Tuning an antibody against a MutS-like domain

The target was a bacterial protein containing a domain like the N-terminal one of MutS, the DNA mismatch repair protein. Its site spanned strands, loops and helices, mixing hydrophobic side chains with polar and positively charged ones.

Target sequence: MIAKKLINRYKELKQQVPDCILVMQVGIFMQVMNDDAHTIAELTGLQLQMGGDVNQPVVVGGFPHSGLNKYVGLLVREGHSVAVALQDEQKERHIREIIRVEIQKL

Starting antibody Fv: VH: EVKLEESGGGLVQPGGSMKLSCAASGFTFSDYQMNWVRQSPEKGLEWVAEIDPKSFNNAIYYAESVKERFTILRDDSKSSVYLQMNSLRAEDTGIYYCSRILLVSDTRMEIAMDVWGAGTTVTVSS VL: DIQMTQSPTSLSASVGETVTITCRTSENILDLLTWYQQKQGKSPQVLVYNAKNLADGVPSRFSGSGSGTQYSLKINSLQPEDFGTYYCQHLYDYPLTFGGGTKLEIK

Backbone model:
């Protein structure tokens, strides 16, 4: 039940930034889910695992929150816009930064 | 060798204050998240607080039971973490340990609270 | 907060027996579970991290298993030095809560 709260929050925030890879803080780790997890894994070698529950499975990748700048930099260099959601003092998660990449083909 | 050594415990009256220290050696202290964990017969092991490295802006997290009464601090130049405890209550009585977080990988979620000090005893009693 | 339900609370067993201690979590913690051994008068020491990885120097008679919300610590062929208290802890989200502990007594 409580795991669904974090998954639902990720989905809510992703709806605000559908064109960004969303990295969301969960404790000590930054996490990415589903399609964003697959994208970051292809680009960085990030390892994925199954989260959620039997009725609502989710693919999850995670990296130490101390590595945030490294991963954001890698994603931006590969042409991906990134949204960063951090925990506040009440442990609620909000988008705190959006780094948009302007794609200039040619 | 990696070592953590707590100090500063003792007897204190309810409502009083106390500052605990934890001195680290044998590793690059400034790279590690540091934690306080306490232990009592009634509650067992209870996580108290964490402070992050400077690379994550020294972010701080508290257990709800100690929030606004305790302050975790770090001094990287002295390889030390501290716990300032104010408005102490009887239920704060216990052995206080410091511990570090080891992040085993940067590409998967692998983690351990791998090194603990021997602890320092805090007794809150009239 | 993630509740950690550890069972049994206490356990008596003979040398050479195999015992299992369980830890249930109120939500999926993505295998971010640590098992500790605490001998009387000492601080906790890591036995297993990430649910199933043995820490350095831990005898192979210890093993961790499980995923999602259910985790176990198994001790094969108990030895006299295995006496003590065992704790689980999650490192998934704050607060980083512990189980209530299992006191293991050797006959």
């Amino acid at each position: 039940m409580i795991a669904k709260k974090l998954i639902n929050r990720y989905k809510e925030l992703k709806q605000q930034v559908p064109d960004c890879i969303l990295v969301m803080q969960v404790g000590i780790f930054m996490q990415v889910m589903n399609d964003d997890a697959h994208t970051i894994a292809e680009l960085t070698g990030l390892q994925l695992q199954m989260g959620g529950d039997v009725n609502q499975p989710v693919v999850v990748g995670g990296f130490p929150h101390s590595g945030l700048n490294k991963y954001v930099g890698l994603l931006v260099r590969e042409g991906h816009s990134v949204a960063v959601a951090l925990q506040d003092e009440q442990k609620e998660r909000h988008i705190r930064e959006i780094i948009r990449v302007e794609i200039q083909k040619l | 060798e990696v070592k953590l050594e707590e100090s500063g415990g003792g007897l204190v009256q309810p409502g009083g204050s106390m500052k605990l220290s934890c001195a680290a050696s044998g590793f690059t202290f400034s790279d590690y998240q540091m934690n306080w964990v306490r232990q009592s017969p009634e509650k067992g092991l209870e996580w108290v607080a964490e402070i992050d490295p400077k690379s994550f802006n020294n972010a701080i997290y508290y257990a709800e039971s100690v929030k606004e009464r305790f302050t975790i601090l770090r001094d990287d130049s002295k390889s030390s973490v501290y716990l300032q405890m104010n408005s102490l209550r009887a239920e704060d009585t216990g052995i206080y340990y410091c511990s570090r977080i080891l992040l085993v990988s940067d590409t998967r979620m692998e983690i351990a609270m791998d090194v603990w000090g021997a602890g320092t005893t805090v007794t809150v009693s009239s | 907060d993630i509740q950690m339900t550890q069972s049994p609370t206490s356990l008596s067993a003979s040398v050479g027996e195999t015992v299992t201690i369980t830890c249930r979590t109120s939500e999926n913690i993505l295998d971010l579970l640590t098992w500790y051994q605490q001998k009387q008068g000492k601080s906790p020491q890591v036995l297993v991290y990430n649910a199933k990885n043995l820490a350095d120097g831990v005898p192979s008679r210890f093993s961790g298993s499980g995923s999602g919300t259910q985790y176990s610590l198994k001790i094969n062929s108990l030895q006299p030095e295995d006496f003590g208290t065992y704790y689980c802890q999650h490192l998934y989200d704050y607060p980083l809560t512990f189980g209530g502990g299992t006191k293991l007594e050797i006959k």

Residues are numbered sequentially along each chain, not by an antibody scheme. All structures and binding effects here were computed, and however plausible, none was measured.

Step 1 combined heavy D106E with light Y92F. Heavy D106, in CDR-H3, formed a salt bridge with target K70 and a backbone hydrogen bond to target Y71, while light Y92, in CDR-L3, packed against target L6 and V26. Predicted binding was about the same, so the starting design remained the current lead. Both replacements kept those contacts, though heavy L103 lost touch with target F29.

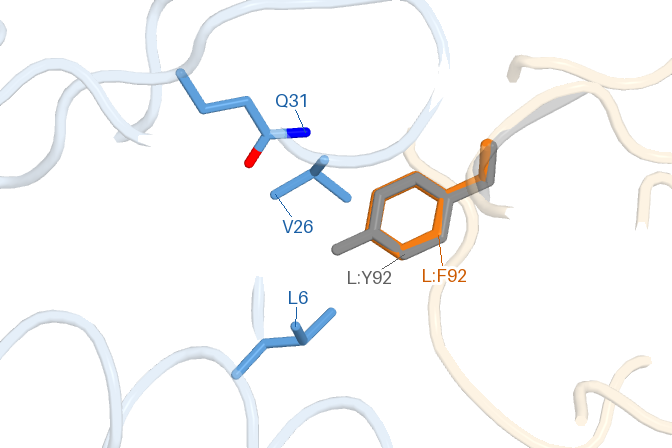
Light Y92F beside target L6, V26 and Q31, with the old side chain gray, the new one orange and the target blue. In every panel, a dashed line is a polar contact in that particular model; the text goes by what most predictions agree on, which may be fewer bonds.

Step 2 tried heavy F56W in CDR-H2, where the phenylalanine lay against target H65 and L68. The predicted effect was neutral, and the change was dropped. Tryptophan also reached target M30 and L86 and hydrogen-bonded to H65, but light E27 lost its hydrogen bond to target A3. More contact did not automatically help.

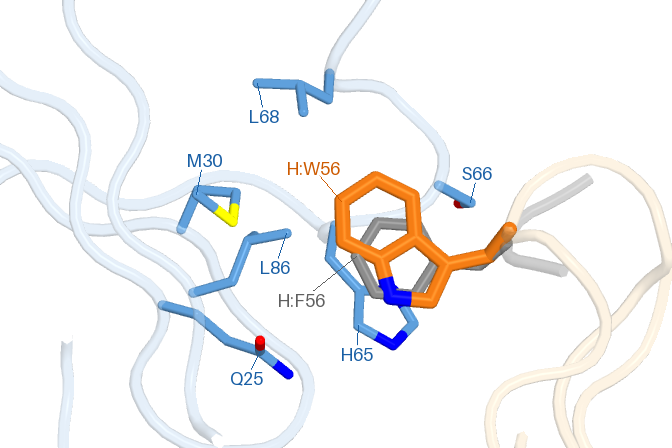
Heavy F56W with target M30, H65, L68 and L86.

Step 3 made light Y92F alone, taking the hydroxyl off the ring that touched target L6 and V26. The modelled interface improved, and this became the current lead. The ring kept both partners, while light N28 and L30 settled against target M1 and I2, respectively. Phenylalanine probably suited this greasy patch better, and heavy D106E may have masked the benefit earlier.

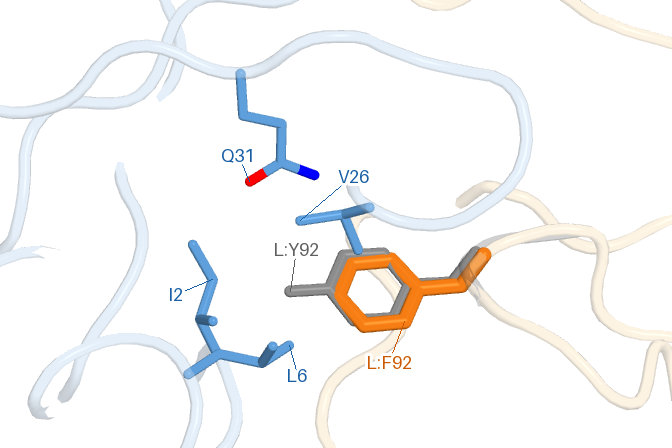
Light Y92F with target I2, L6 and V26.

Step 4 brought together heavy F56W, heavy R108T and light L91F. The old residues had touched target H65, Q47 and, faintly, F29, respectively. The result was a predicted gain, and all three were carried forward. Heavy W56 packed on target H65, heavy T108 grazed target F29 and P64, and light F91 grazed target I28 and F29. CDR-H3 also rearranged, putting heavy T107 against target K70 and Y71. That shift may have helped, but no single change could be credited.

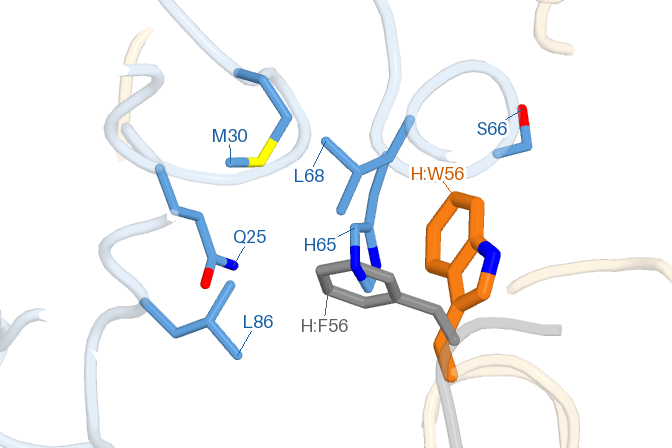
Heavy F56W near target H65, S66 and L68.

Step 5 paired heavy D106K with heavy I111Q. In the current lead, the aspartate rested on target S66 and the isoleucine on target I28 and F29. A large predicted loss ruled the pair out. The antibody took a different pose, with the lysine's backbone bonded to target Q47 and the glutamine touching only F29. A positive charge near target K70, or a polar group on a hydrophobic patch, could have been responsible.

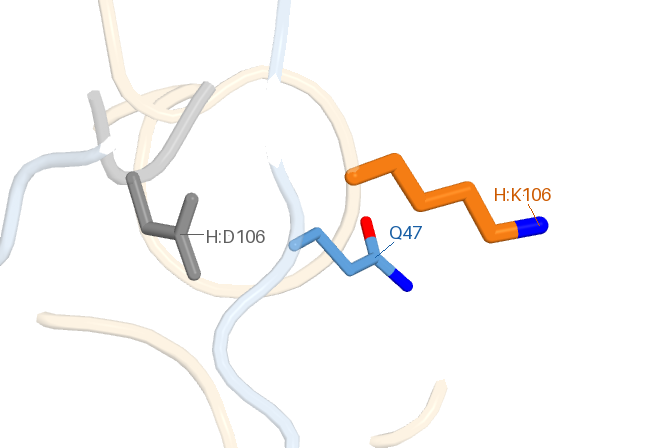
Heavy D106K with target Q47, the old binder laid onto the new pose.

Step 6 tested light L30V and light Y94D. Light L30, in CDR-L1, packed on target Q49 and bonded to it through its backbone. Light Y94 lay on target G27, with a backbone hydrogen bond to target K91. Predicted binding was much weaker, and neither change was kept. Both backbone bonds survived, but both packing contacts vanished, suggesting that the smaller side chains left gaps.

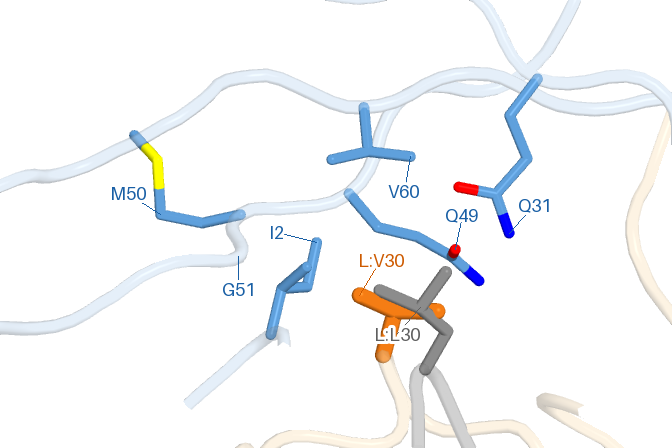
Light L30V with target I2, Q49 and V60.

Step 7 used heavy D106E and light L30R, replacing the residues against target S66 and Q49, respectively. The modelled interface deteriorated sharply, so the current lead stood. The glutamate took over the contacts with target K70 and Y71 from heavy T107, while the arginine found no stable partner. Losing leucine's fit was a plausible cause, though the loop shift could also have mattered.

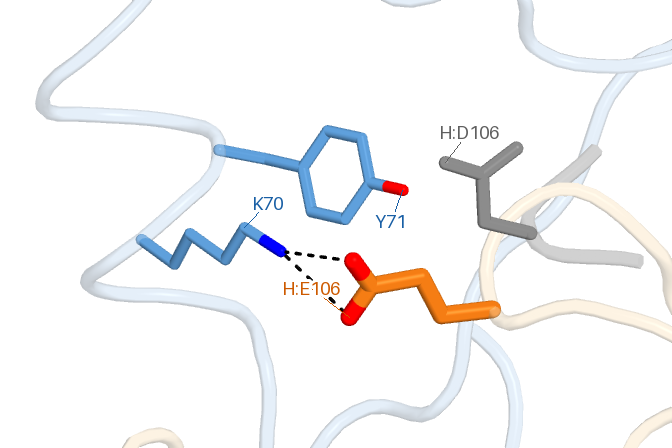
Heavy D106E with target K70 and Y71, the old binder laid onto the new pose.

Step 8 made only light Y94N, replacing the ring on target G27. The predicted effect was strongly negative, and the tyrosine stayed. Asparagine held the backbone bond to target K91 but lost the packing, and heavy T107 again left target K70 and Y71. Glycine has no side chain, so a broad ring can lie close against it, which a small amide probably could not mimic.

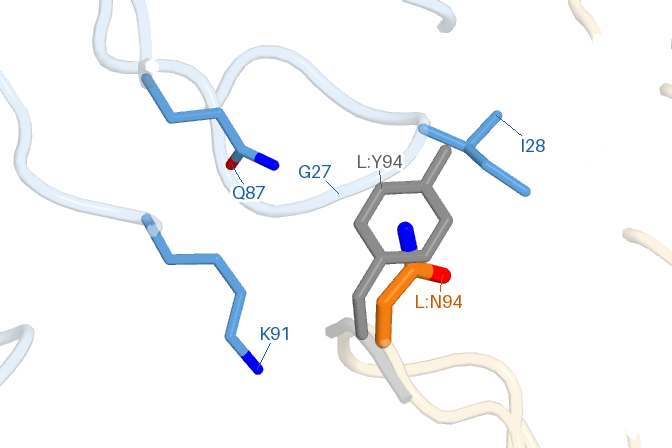
Light Y94N with target G27, I28 and K91.

Step 9 combined heavy L103F, heavy D106P and light Y94T. The leucine had packed on target F29 and P64, the aspartate on target S66, and the tyrosine on target G27. Predicted binding came out far weaker, and the set was discarded. Phenylalanine added target I28 and proline's backbone bonded to target Y71, but threonine no longer covered G27. That missing ring was one suspect among the three changes.

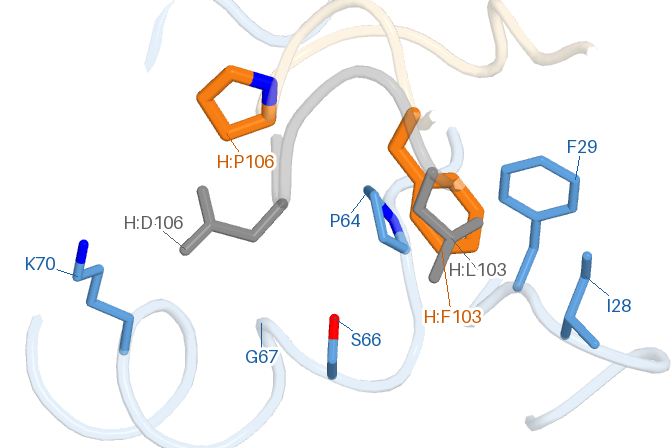
Heavy L103F and D106P with target I28, F29, P64 and S66.

Step 10 isolated light Y94T, again at the position over target G27. It gave a large predicted loss and was rejected. As with asparagine, the backbone bond to target K91 remained while the packing disappeared. This change alone could therefore account for the previous result, reinforcing the case for a ring here.

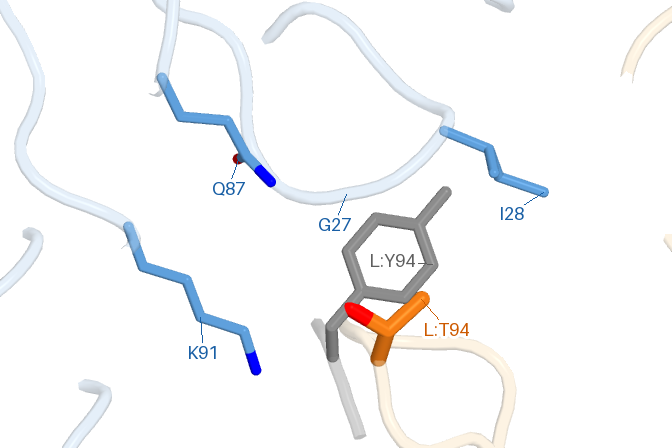
Light Y94T with target G27, I28 and K91.

Step 11 made light L30N, F91D and F92H. The old side chains touched target Q49, the edge of I28 and F29, and L6 and V26, respectively. The predicted effect was heavily negative, leaving the current lead in place. No reliable pose emerged, so new contacts could not be read. Making three hydrophobic positions polar probably removed too much packing.

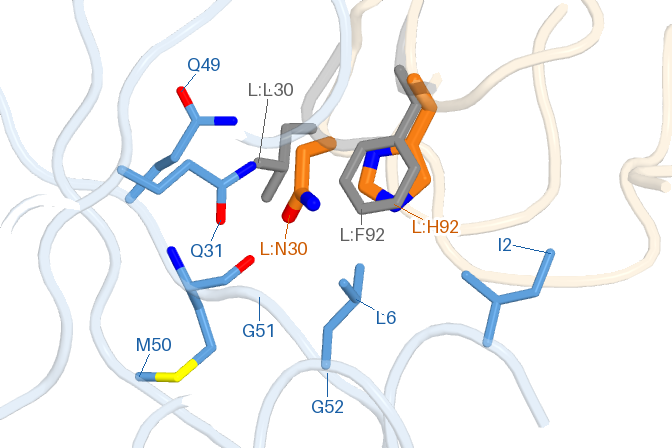
Light F92H and L30N near target I2, L6 and Q49, the variant laid onto the earlier design's pose.

Step 12 paired heavy T107D with heavy I111V. The threonine packed on target K70 and Y71, with a backbone bond to the latter, and the isoleucine touched target I28 and F29. Predicted binding was stronger, making this the current lead. The aspartate formed a salt bridge with K70 and a hydrogen bond to Y71. Valine kept F29, while heavy I101 regained I28. Charge pairing was a likely contributor, although the two changes were not separated.

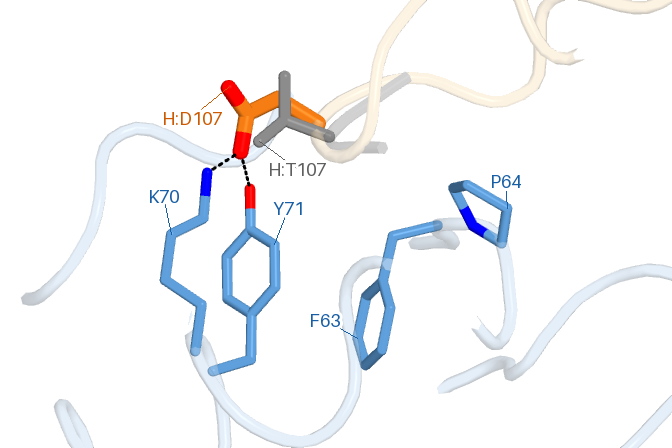
Heavy T107D with target P64, K70 and Y71.

Step 13 tried heavy D106E, heavy D107T and light L32A. Heavy D106 now touched target S66 and G67, heavy D107 held target K70 and Y71, and light L32 packed on target F29. The modelled interface deteriorated, and none was retained. Glutamate took over K70 and Y71, threonine moved to target G45, L46 and Q47, and alanine made no lasting contact. Moving the salt bridge apparently did not make up for the lost contacts.

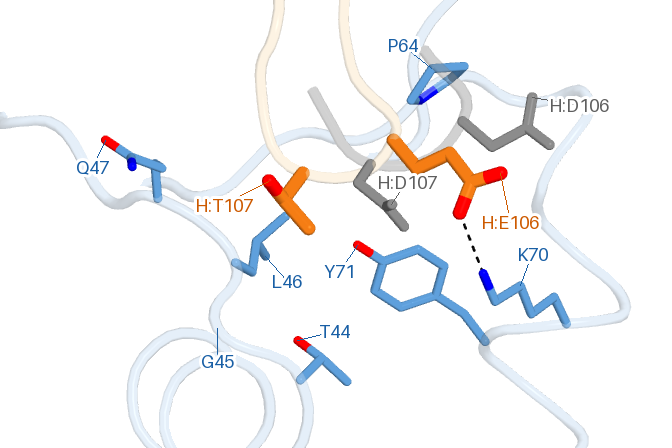
Heavy D107T and D106E with target L46, Q47, K70 and Y71.

Step 14 made light D31T and light P95W, at positions that only brushed target Q49 and K91, respectively. A predicted loss followed, so both were dropped. The new residues were just as peripheral, and the contacts offered no clear explanation. Replacing proline may have disturbed the shape of CDR-L3.

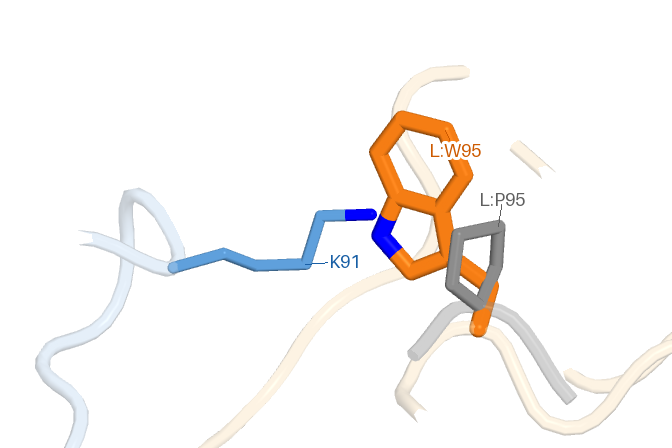
Light P95W with target K91.

Step 15 tested heavy D107Y, replacing the aspartate bonded to target K70 and Y71. Predicted binding was weaker, and the aspartate stayed. Tyrosine hydrogen-bonded to K70 and packed on Y71, but the salt bridge was gone, and heavy D106 left target S66 and G67. A small acid seemed to fit better than a bulky neutral ring.

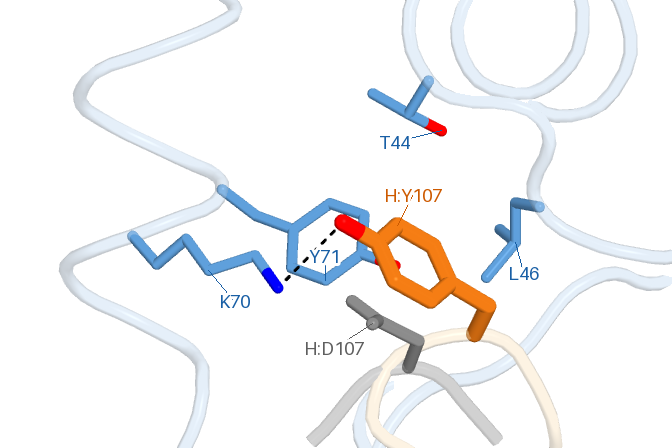
Heavy D107Y with target L46, K70 and Y71.

The best design was the one from step 12, carrying heavy F56W, T107D, R108T and I111V with light L91F and Y92F. It had a confidently modelled interface and a large predicted gain over the start.

Final sequence: VH: EVKLEESGGGLVQPGGSMKLSCAASGFTFSDYQMNWVRQSPEKGLEWVAEIDPKSWNNAIYYAESVKERFTILRDDSKSSVYLQMNSLRAEDTGIYYCSRILLVSDDTMEVAMDVWGAGTTVTVSS VL: DIQMTQSPTSLSASVGETVTITCRTSENILDLLTWYQQKQGKSPQVLVYNAKNLADGVPSRFSGSGSGTQYSLKINSLQPEDFGTYYCQHFFDYPLTFGGGTKLEIK

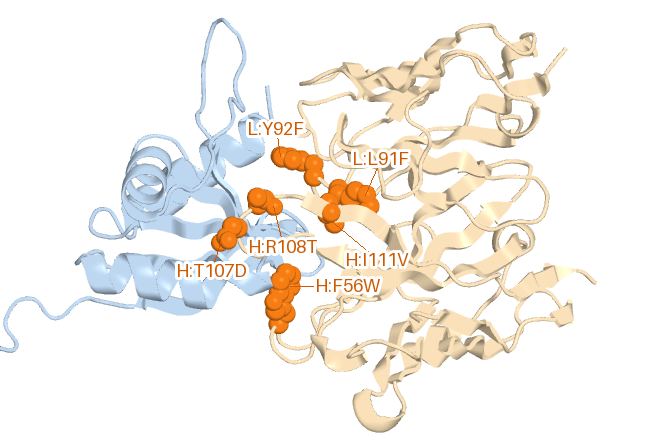
The final complex, with the target pale blue, the binder pale orange and the changed side chains as orange spheres.

Overall, the predictions favored hydrophobic packing supported by well-placed acids. The clearest preferences were phenylalanine at light 92 against target I2, L6 and V26, tyrosine at light 94 over target G27, and aspartate at heavy 107 beside target K70 and Y71. The best model also surrounded target F29 with heavy L103, M109 and V111 and light L32, and set heavy W56 on target H65. Light D93 paired with target R93, though it was never varied.

The predictions argued against small polar residues at light 94 and a bulky neutral one at heavy 107. Less certainly, since these changes came only in combinations, they favored keeping leucine at light 30 and aspartate at heavy 106, and avoiding polar side chains on the hydrophobic patch around target I28 and F29.